Computational notebook: a nanobody against a bacterial reductase-domain protein

The target was the bacterial bifunctional deaminase-reductase C-terminal domain-containing protein from an Actinomycetota bacterium, numbered sequentially along the chain shown: MSSADRGPQSARVIANMVISPNGATILGESSMPLSSPADRRRFHEIRSLARAIAIGGSTFRSEPYTDLPVPVYVASRKLPQQPGVNIYDESPSTLVERALREVGSPVLVEGGVEFVKPLLEKEIINRFFLTRSAIQGDAGFVEIDRCLTNYICVTSEIVDEDRFEIWEPREQI
The binder was a nanobody, also numbered sequentially rather than by an antibody scheme, and it started as: QVQLQESGGGLVQAGGSLRLSCAASGSITSNSVAGWYRQAPGKQREFVAISYREYTSYAGSVKGRFTISRDNAKNTVYLQMNSLEPEDTAVYYCNVFDINASYWGQGTQVTVSA

Predicted complex (target, then binder):
């Protein structure tokens, strides 16, 4: 419970994800084109909460994660060590726990799908920000509702055509 | 600060065509997402089309009738609208964004008469 003492309403591990109506999380090798104008503001607000960002190796290679104001942790067995990035051959849960220990909470998980799924399954993510976009993607498909069976949607809001949802573990509401 | 100016709207009969243009006062790069949105009276603004690098995506209601394109040399984004229907009547807005900033135009009216 040590992370719960850092802020009475703060989550220890947070995540964000944008998903298309067809289940895709990517268009053209990036999630950025799926983000509506409203979601882009929400995305930046969520990032501003983070003490560190944790991602998978594939996401690091395909997204611009340089020059961020917080430490970035990457799970990869293939990537060489690089200045300014914390790269480890570790499971998603081990990497997130390392970031929590070394930098503090909250740690923001930004993907990809294969990095996020085990964290949801183990209920390590305390608050999952999900945007259901009207924009169709072409890759990174996930059956997200199956990944959220141990979670409950605590907030749902429609802005323009997007649905912004917050999901939390059922027993930790 | 980048300014966007839409043009090419107007009144057209059902079945007709219009081409909208969105001129940017600054550079639009391949890493920018360019898009069109529309808003009919009393309704929420809705997504129409986006362009990102060589990729495009369209709202279901316009797919096959509308085509987004861009001319980076002219800093201009286009929306070719064919087979227009009265339900396409709306103010059309251009949006361009990247990781740093998002810009909107002031909109251009499209009216499709039966």
């Amino acid at each position: 419970m040590s992370s719960a003492d850092r802020g009475p309403q703060s989550a220890r591990v947070i995540a964000n994800m944008v998903i298309s109506p067809n289940g895709a999380t990517i268009l053209g090798e990036s999630s950025m084109p799926l983000s509506s104008p409203a979601d882009r503001r929400r995305f930046h607000e969520i990032r501003s909460l983070a003490r560190a960002i944790a991602i998978g190796g594939s996401t690091f290679r395909s997204e611009p994660y340089t020059d961020l104001p917080v430490p970035v942790y990457v799970a990869s067995r293939k990537l060489p060590q690089q200045p300014g990035v914390n790269i480890y051959d570790e499971s998603p849960s081990t990497l997130v726990e390392r970031a929590l220990r070394e930098v503090g909470s909250p740690v923001l998980v930004e993907g990809g799908v294969e990095f996020v799924k085990p964290l949801l399954e183990k209920e390590i993510i305390n608050r999952f920000f999900l945007t259901r976009s009207a924009i169709q993607g072409d890759a990174g498909f996930v059956e997200i509702d199956r990944c959220l069976t141990n979670y409950i949607c605590v907030t749902s809001e429609i802005v323009d055509e997007d649905r912004f949802e917050i999901w939390e573990p059922r027993e930790q509401i | 600060q980048v300014q966007l100016q839409e043009s090419g709207g107007g009144l057209v009969q059902a079945g007709g065509s219009l081409r909208l243009s969105c001129a940017a006062s600054g550079s639009i790069t391949s890493n920018s997402v360019a898009g069109w949105y529309r808003q009919a009276p009393g309704k929420q603004r809705e997504f129409v089309a986006i362009s990102y690098r060589e990729y495009t995506s369209y709202a279901g209601s316009v797919k096959g009738r509308f085509t987004i394109s861009r001319d980076n040399a002219k800093n201009t984004v286009y929306l070719q609208m064919n087979s227009l229907e009265p339900e396409d009547t709306a103010v059309y807005y251009c949006n361009v964004f990247d990781i740093n900033a998002s810009y909107w135009g002031q909109g251009t009216q499209v009216t499709v008469s039966a």
Nothing here was measured in a laboratory; the structures and the binding outcomes alike are computational predictions.

Trial 1 changed R53 to lysine in the binder's CDR2. Introducing R53K was predicted to raise binding to the target, and the change was carried forward. In the parent, R53 only grazed the target's G28, and K53 had no steady contact at all. Elsewhere, the binder's I99 in CDR3 came to rest against the target's P64. The swap kept the positive charge, and the contacts at position 53 do not explain the gain.

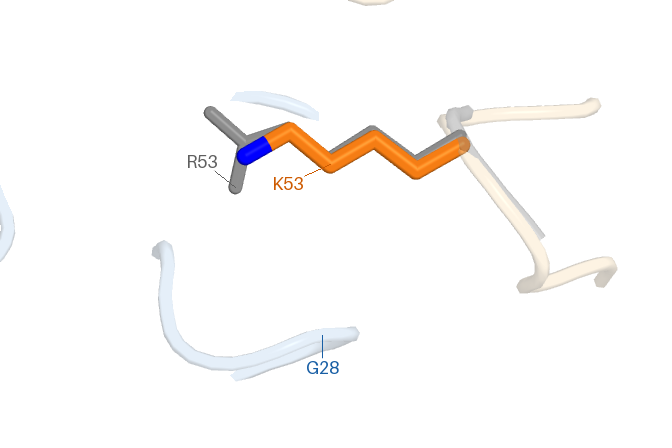
Close-up of R53K, with the old side chain in gray, the new one in orange and the target's G28 in blue. Only one of the repeated predictions is pictured each time, with dashes for its possible hydrogen bonds; the discussion ignores those that don't recur across predictions.

Trial 2 took the new parent and changed S102, in the binder's CDR3, to valine. With S102V, the binder was expected to bind about as tightly as before, so the parent stayed. S102 had hydrogen-bonded to the target's R40; V102 instead lay against P37 and R40, and the binder's N95 also touched P37. Presumably the added nonpolar contact roughly made up for the lost hydrogen bond.

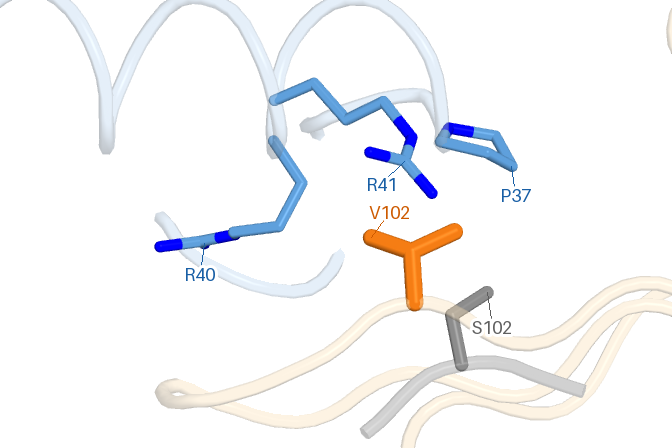
Close-up of S102V, with the target's P37, R40 and R41 drawn.

Trial 3 changed Y58, at the edge of the binder's CDR2, to leucine. Y58L was predicted to be close to binding-neutral, and the parent was kept. Y58 had only brushed the target's Q136, and L58 had no steady contact. The binder's Y52 picked up a contact with G28. A side chain that did so little at the interface probably had little to lose.

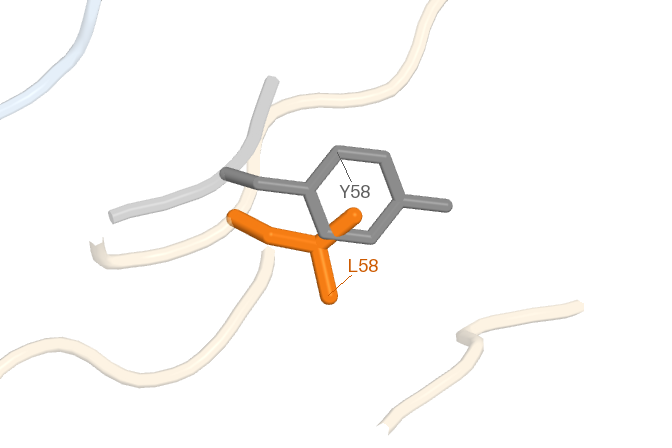
Close-up of Y58L, where no target residue is close enough to be drawn.

Trial 4 changed I50, in the binder's CDR2, to leucine. I50L, compared with the parent, was predicted to roughly preserve affinity for the target, and it was not carried forward. I50 sat against the target's P33 and I135. L50 kept both neighbors and added L27. The two side chains are nonpolar and the same size, which likely accounts for the small difference.

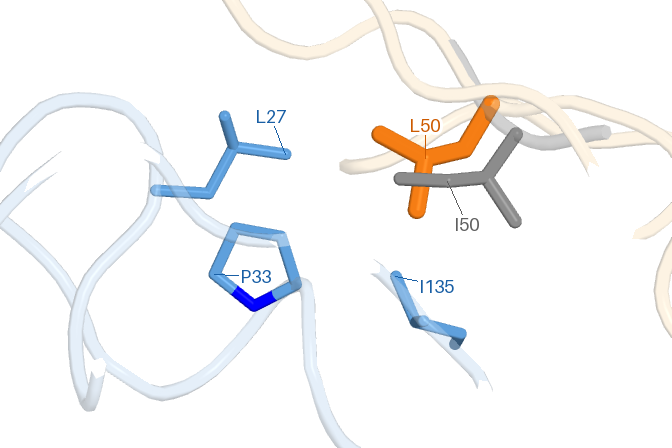
Close-up of I50L, with the target's L27, P33 and I135 drawn.

Trial 5 changed F97, in the binder's CDR3, to aspartate. Introducing F97D was predicted to lower binding to the target, and the parent stayed. F97 had covered the target's M32 and R40. D97 formed a salt bridge with R40 but no longer reached M32, and the binder's Y52 lost its own contact with M32. The new charge pairing apparently did not repay the loss of a large aromatic surface.

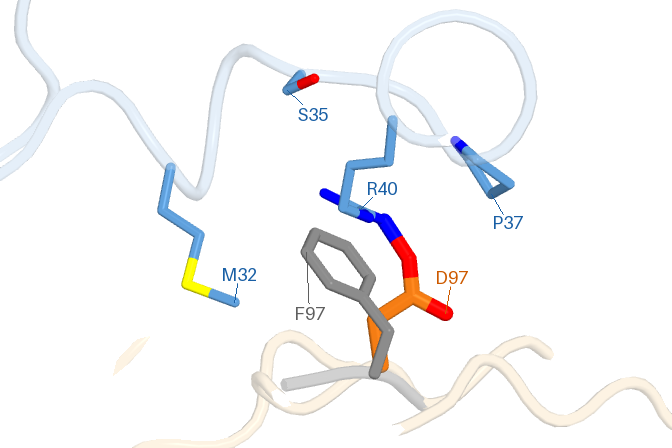
Close-up of F97D, with the target's M32, S35, P37 and R40 drawn.

Trial 6 returned to I50 and changed it to tyrosine. With I50Y, the binder was expected to bind far less tightly, so the parent stayed. I50 had rested on the target's P33 and I135, but the model could not place the Y50 variant reliably, so its contacts cannot be read. Tyrosine is much bulkier than isoleucine, and it may simply have been too large for this spot.

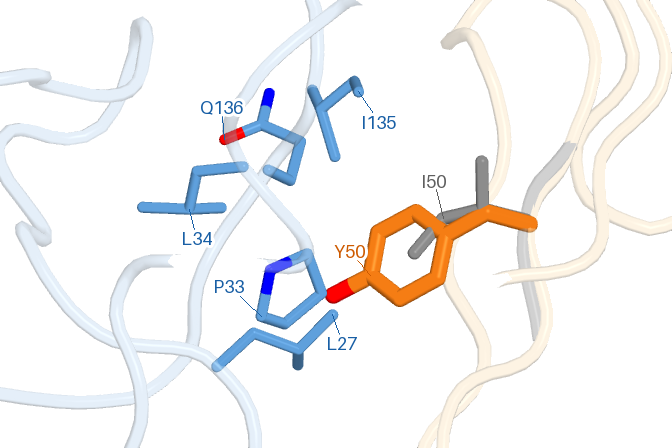
Close-up of I50Y laid onto the earlier design's pose, with the target's L27, P33, L34, I135 and Q136 drawn.

Trial 7 changed Y52, in the binder's CDR2, to valine. Y52V was predicted to be a large loss for binding, and the parent was kept. Y52 had lain across the target's S30, M32 and P33. With V52, the modelled placement was too uncertain to interpret. Valine is nonpolar but small and not aromatic, so it probably could not cover the surface that tyrosine had covered.

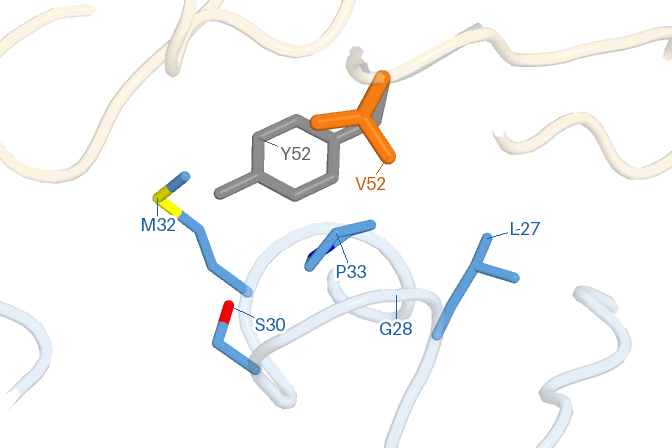
Close-up of Y52V, with the target's L27, G28, S30, M32 and P33 drawn.

Trial 8 changed D98, in the binder's CDR3, to leucine. D98L, compared with the parent, was predicted to leave affinity for the target nearly unchanged, and it was not adopted. Both D98 and L98 made only slight contact with the target's M32, while the neighboring F97 of the binder lost its contact with that same residue. Position 98 seems to sit too far out for its charge or greasiness to matter much.

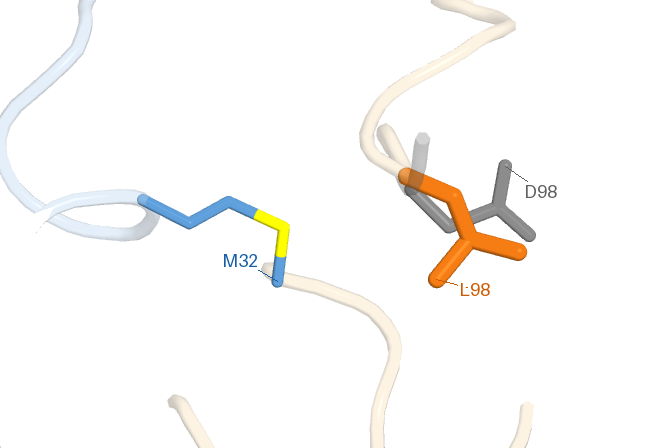
Close-up of D98L, with the target's M32 drawn.

Trial 9 changed S57, in the binder's CDR2, to leucine. Introducing S57L was predicted to lower binding to the target severely, and the parent stayed. The S57 side chain had hydrogen-bonded to the backbone of the target's Q136. The L57 variant had no dependable modelled pose. Leucine cannot form that hydrogen bond and is also larger than serine; either property could be behind the loss.

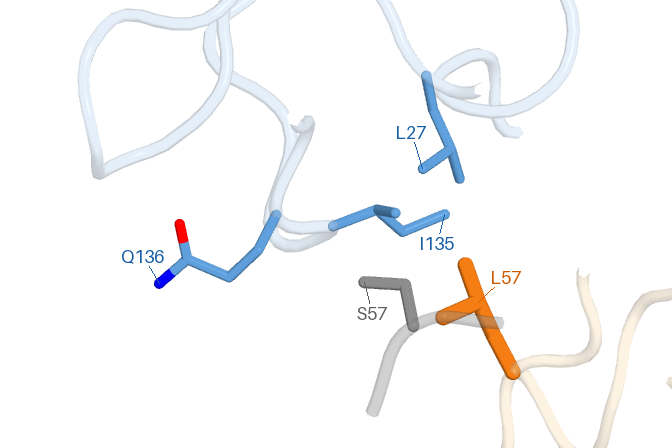
Close-up of S57L, with the target's L27, I135 and Q136 drawn.

Trial 10 made two changes together, Y52S in the binder's CDR2 and I99G in its CDR3. With Y52S and I99G, the binder was expected to bind far less tightly, and neither was carried forward. Y52 had covered the target's S30, M32 and P33, and I99 had touched P64. The variant could not be placed with confidence. Both changes removed side-chain bulk, which may have cost contact, but the trial cannot divide the loss between them.

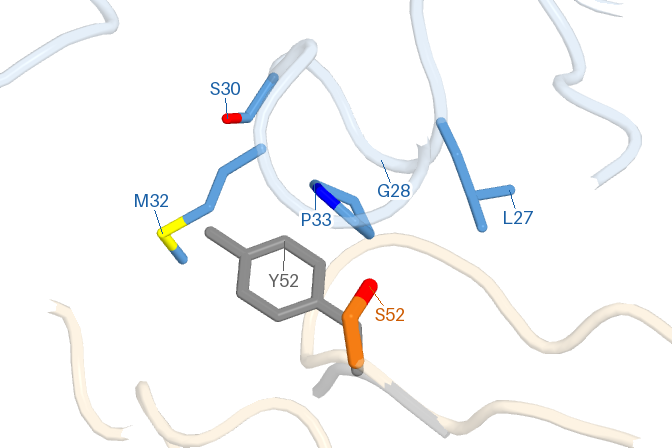
Close-up of Y52S laid onto the earlier design's pose, with the target's L27, G28, S30, M32 and P33 drawn.

Trial 11 changed A101, in the binder's CDR3, to asparagine. A101N was predicted to be nearly binding-neutral, and the parent was kept. Neither A101 nor N101 had a steady contact with the target, although the binder's I99 lost its contact with P64. A polar side chain that meets nothing would be expected to change little.

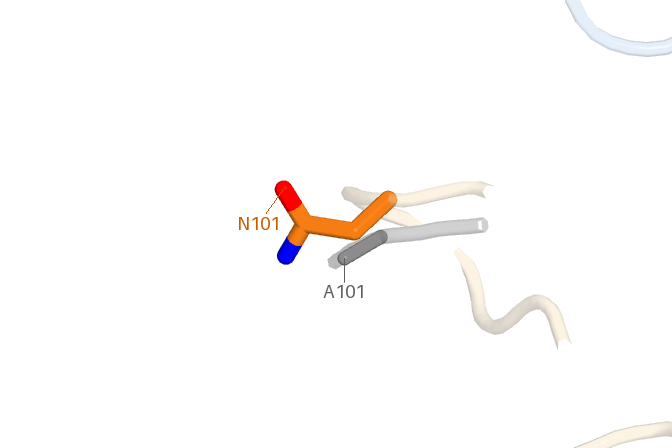
Close-up of A101N, where no target residue is close enough to be drawn.

Trial 12 came back to S102 in CDR3 and changed it to aspartate. S102D, compared with the parent, was predicted to enhance affinity for the target, and it was carried forward. The hydrogen bond from S102 to the target's R40 became a salt bridge from D102. The binder's I99 lost its contact with P64. A negative charge facing a positive one is the likely source of the gain.

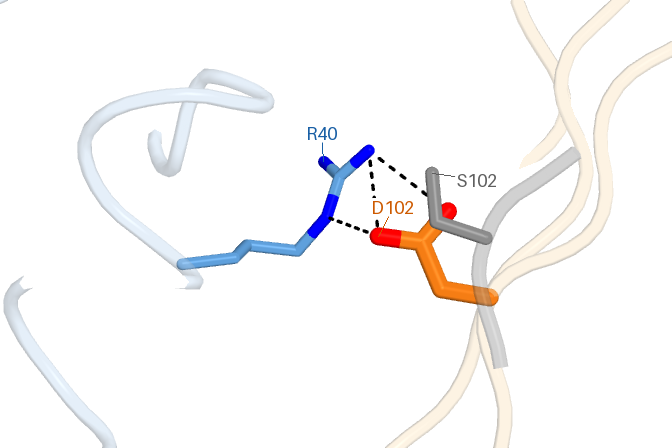
Close-up of S102D, with the target's R40 drawn.

Trial 13 paired two changes in the binder's CDR2, Y52E and Y55L. Introducing Y52E and Y55L was predicted to lower binding to the target drastically, so the parent stayed. Y52 had covered the target's S30, M32 and P33, and Y55 had sat on L27 and G28. No reliable pose came out for the variant. Two aromatic side chains went at once, which may explain the loss, but their shares cannot be separated.

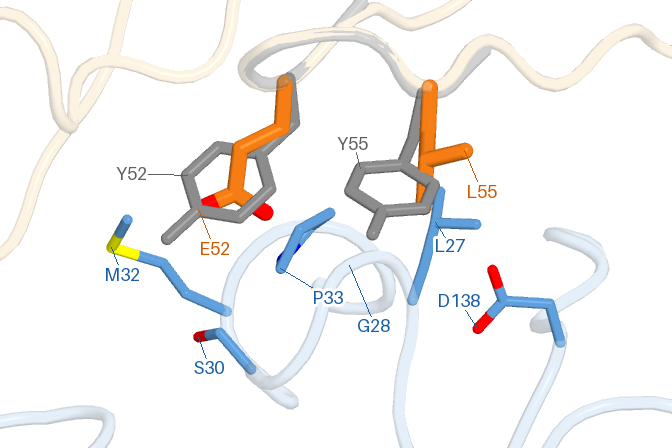
Close-up of Y52E and Y55L laid onto the earlier design's pose, with the target's L27, G28, S30, M32, P33 and D138 drawn.

Trial 14 changed Y52 of the binder to isoleucine. With Y52I, the binder was expected to bind much less tightly, and the parent was kept. I52 still touched the target's P33 but lost S30 and M32. The binder's I99 touched P64 and D102 lay against R40, yet neither offset the loss. A nonpolar side chain alone seems not to be enough here; the broader aromatic one appears to matter.

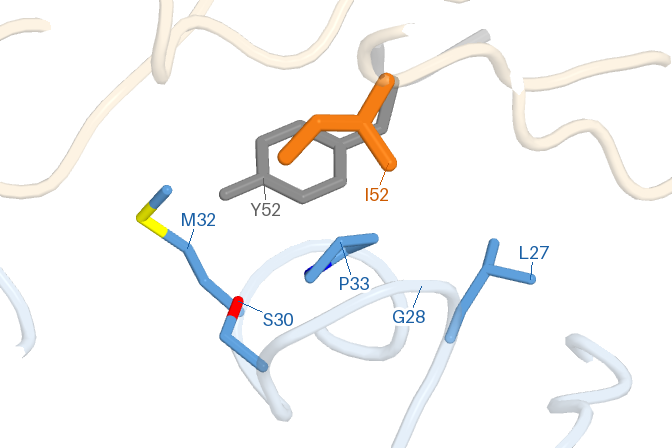
Close-up of Y52I, with the target's L27, G28, S30, M32 and P33 drawn.

Trial 15 changed Y55, in the binder's CDR2, to serine. Y55S was predicted to be a gain for binding, and it was carried forward. Y55 had lain against the target's L27 and G28. S55 kept L27, gave up G28 and formed a hydrogen bond to D138. That polar contact with an acidic residue probably outweighed the lost aromatic surface.

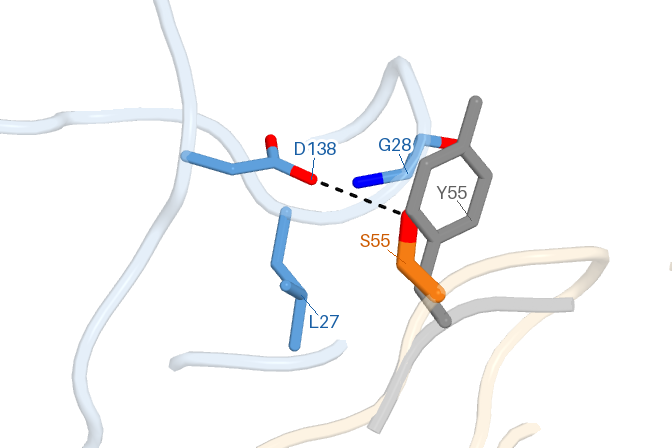
Close-up of Y55S, with the target's L27, G28 and D138 drawn.

Trial 16 made two changes, V33T in the binder's CDR1 and D102E in its CDR3. V33T and D102E together, compared with the parent, were predicted to reduce affinity for the target greatly, and neither was kept. V33 had touched the target's M32 and P33; T33 hydrogen-bonded to R40 instead. E102 kept the negative charge but lost the salt bridge with R40 and lay against P37. The whole binder sat in a different pose, so the loss cannot be pinned on either change.

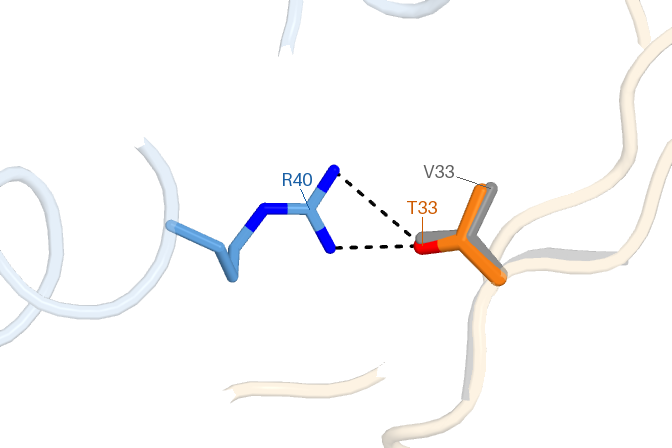
Close-up of V33T, with the old binder laid onto the new pose and the target's R40 drawn.

Trial 17 also made two changes, V33A in CDR1 and I99P in CDR3. Introducing V33A and I99P was predicted to raise binding to the target, and both were carried forward. A33 only skimmed the target's M32 and P33, which V33 had covered. I99 had touched F43 and P64; P99 touched M32 and P64. The binder's S57 gained L27, while I50 lost I135. Proline's stiffness may have helped CDR3, but the trial cannot say which change brought the gain.

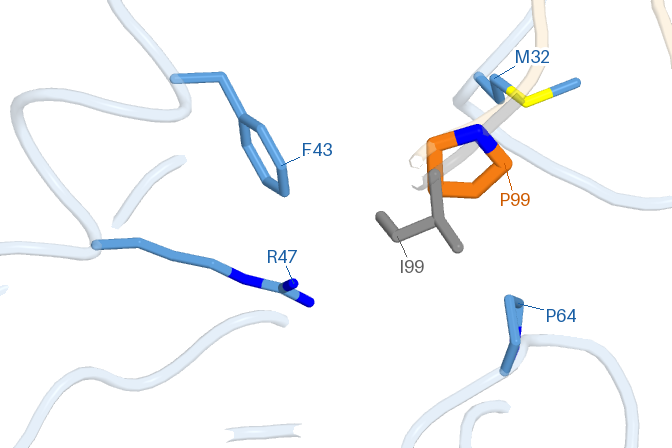
Close-up of I99P, with the target's M32, F43, R47 and P64 drawn.

Trial 18 changed I50, in the binder's CDR2, to threonine. With I50T, the binder was expected to bind about as tightly as the parent, which stayed in place. I50 had rested on the target's P33, and T50 made only slight contact with L27, P33 and I135. Threonine is smaller and more polar, but with I50 already touching so little, there was probably not much to lose.

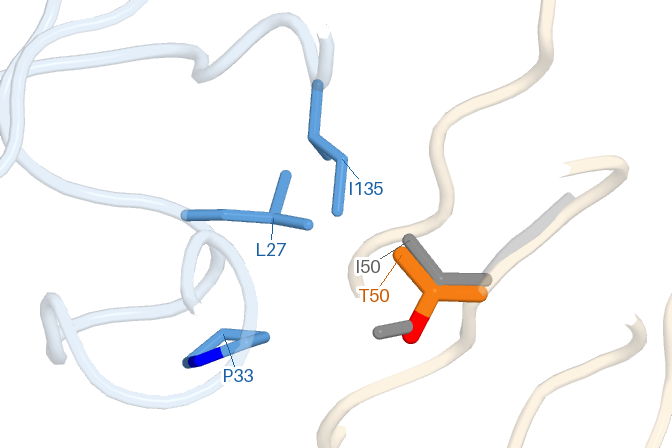
Close-up of I50T, with the target's L27, P33 and I135 drawn.

The best design overall was the one from trial 17, carrying R53K, S102D, Y55S, V33A and I99P, and it was predicted to bind far better than the start: QVQLQESGGGLVQAGGSLRLSCAASGSITSNSAAGWYRQAPGKQREFVAISYKESTSYAGSVKGRFTISRDNAKNTVYLQMNSLEPEDTAVYYCNVFDPNADYWGQGTQVTVSA

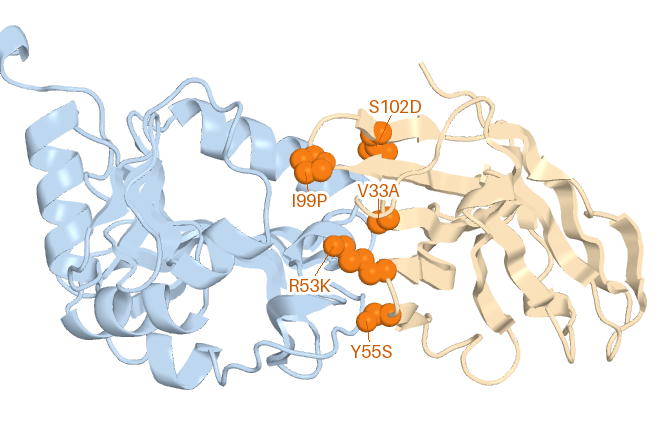
The whole final complex, with the target in pale blue, the binder in pale orange and the side chains that differ from the start as orange spheres.

Taken together, the predictions favor a binder that keeps a tyrosine at position 52, over the target's G28, S30, M32 and P33. Valine and isoleucine each looked far worse there, and so did serine and glutamate, though those two were tried only alongside other changes. At position 97, they favor an aromatic side chain on M32 and R40 over an acid. At position 102, they favor aspartate, whose charge pairs with R40; serine and valine looked weaker, and glutamate was tried only together with V33T, in a pose that shifted.

Small polar side chains suit two places in CDR2: S57, which bonds to the backbone of Q136, and S55, which bonds to D138. Leucine at 57 is best avoided. Position 50 accepts isoleucine, leucine or threonine but not the bulk of tyrosine. Lysine at 53 was favored over arginine, and in the final model it forms a salt bridge with the target's E29. Alanine at 33 and proline at 99 were favored only as a pair. Positions 58, 98 and 101 mattered little in the changes tried.

The final model also leans on Y37 and W104 against P37, F47 against I135 with a backbone hydrogen bond to E161, and N95 hydrogen-bonded to R40. These were never changed, so their importance is inferred from contacts alone. The binder's E46 sits near the target's E161, a pairing of like charges that was also left untested.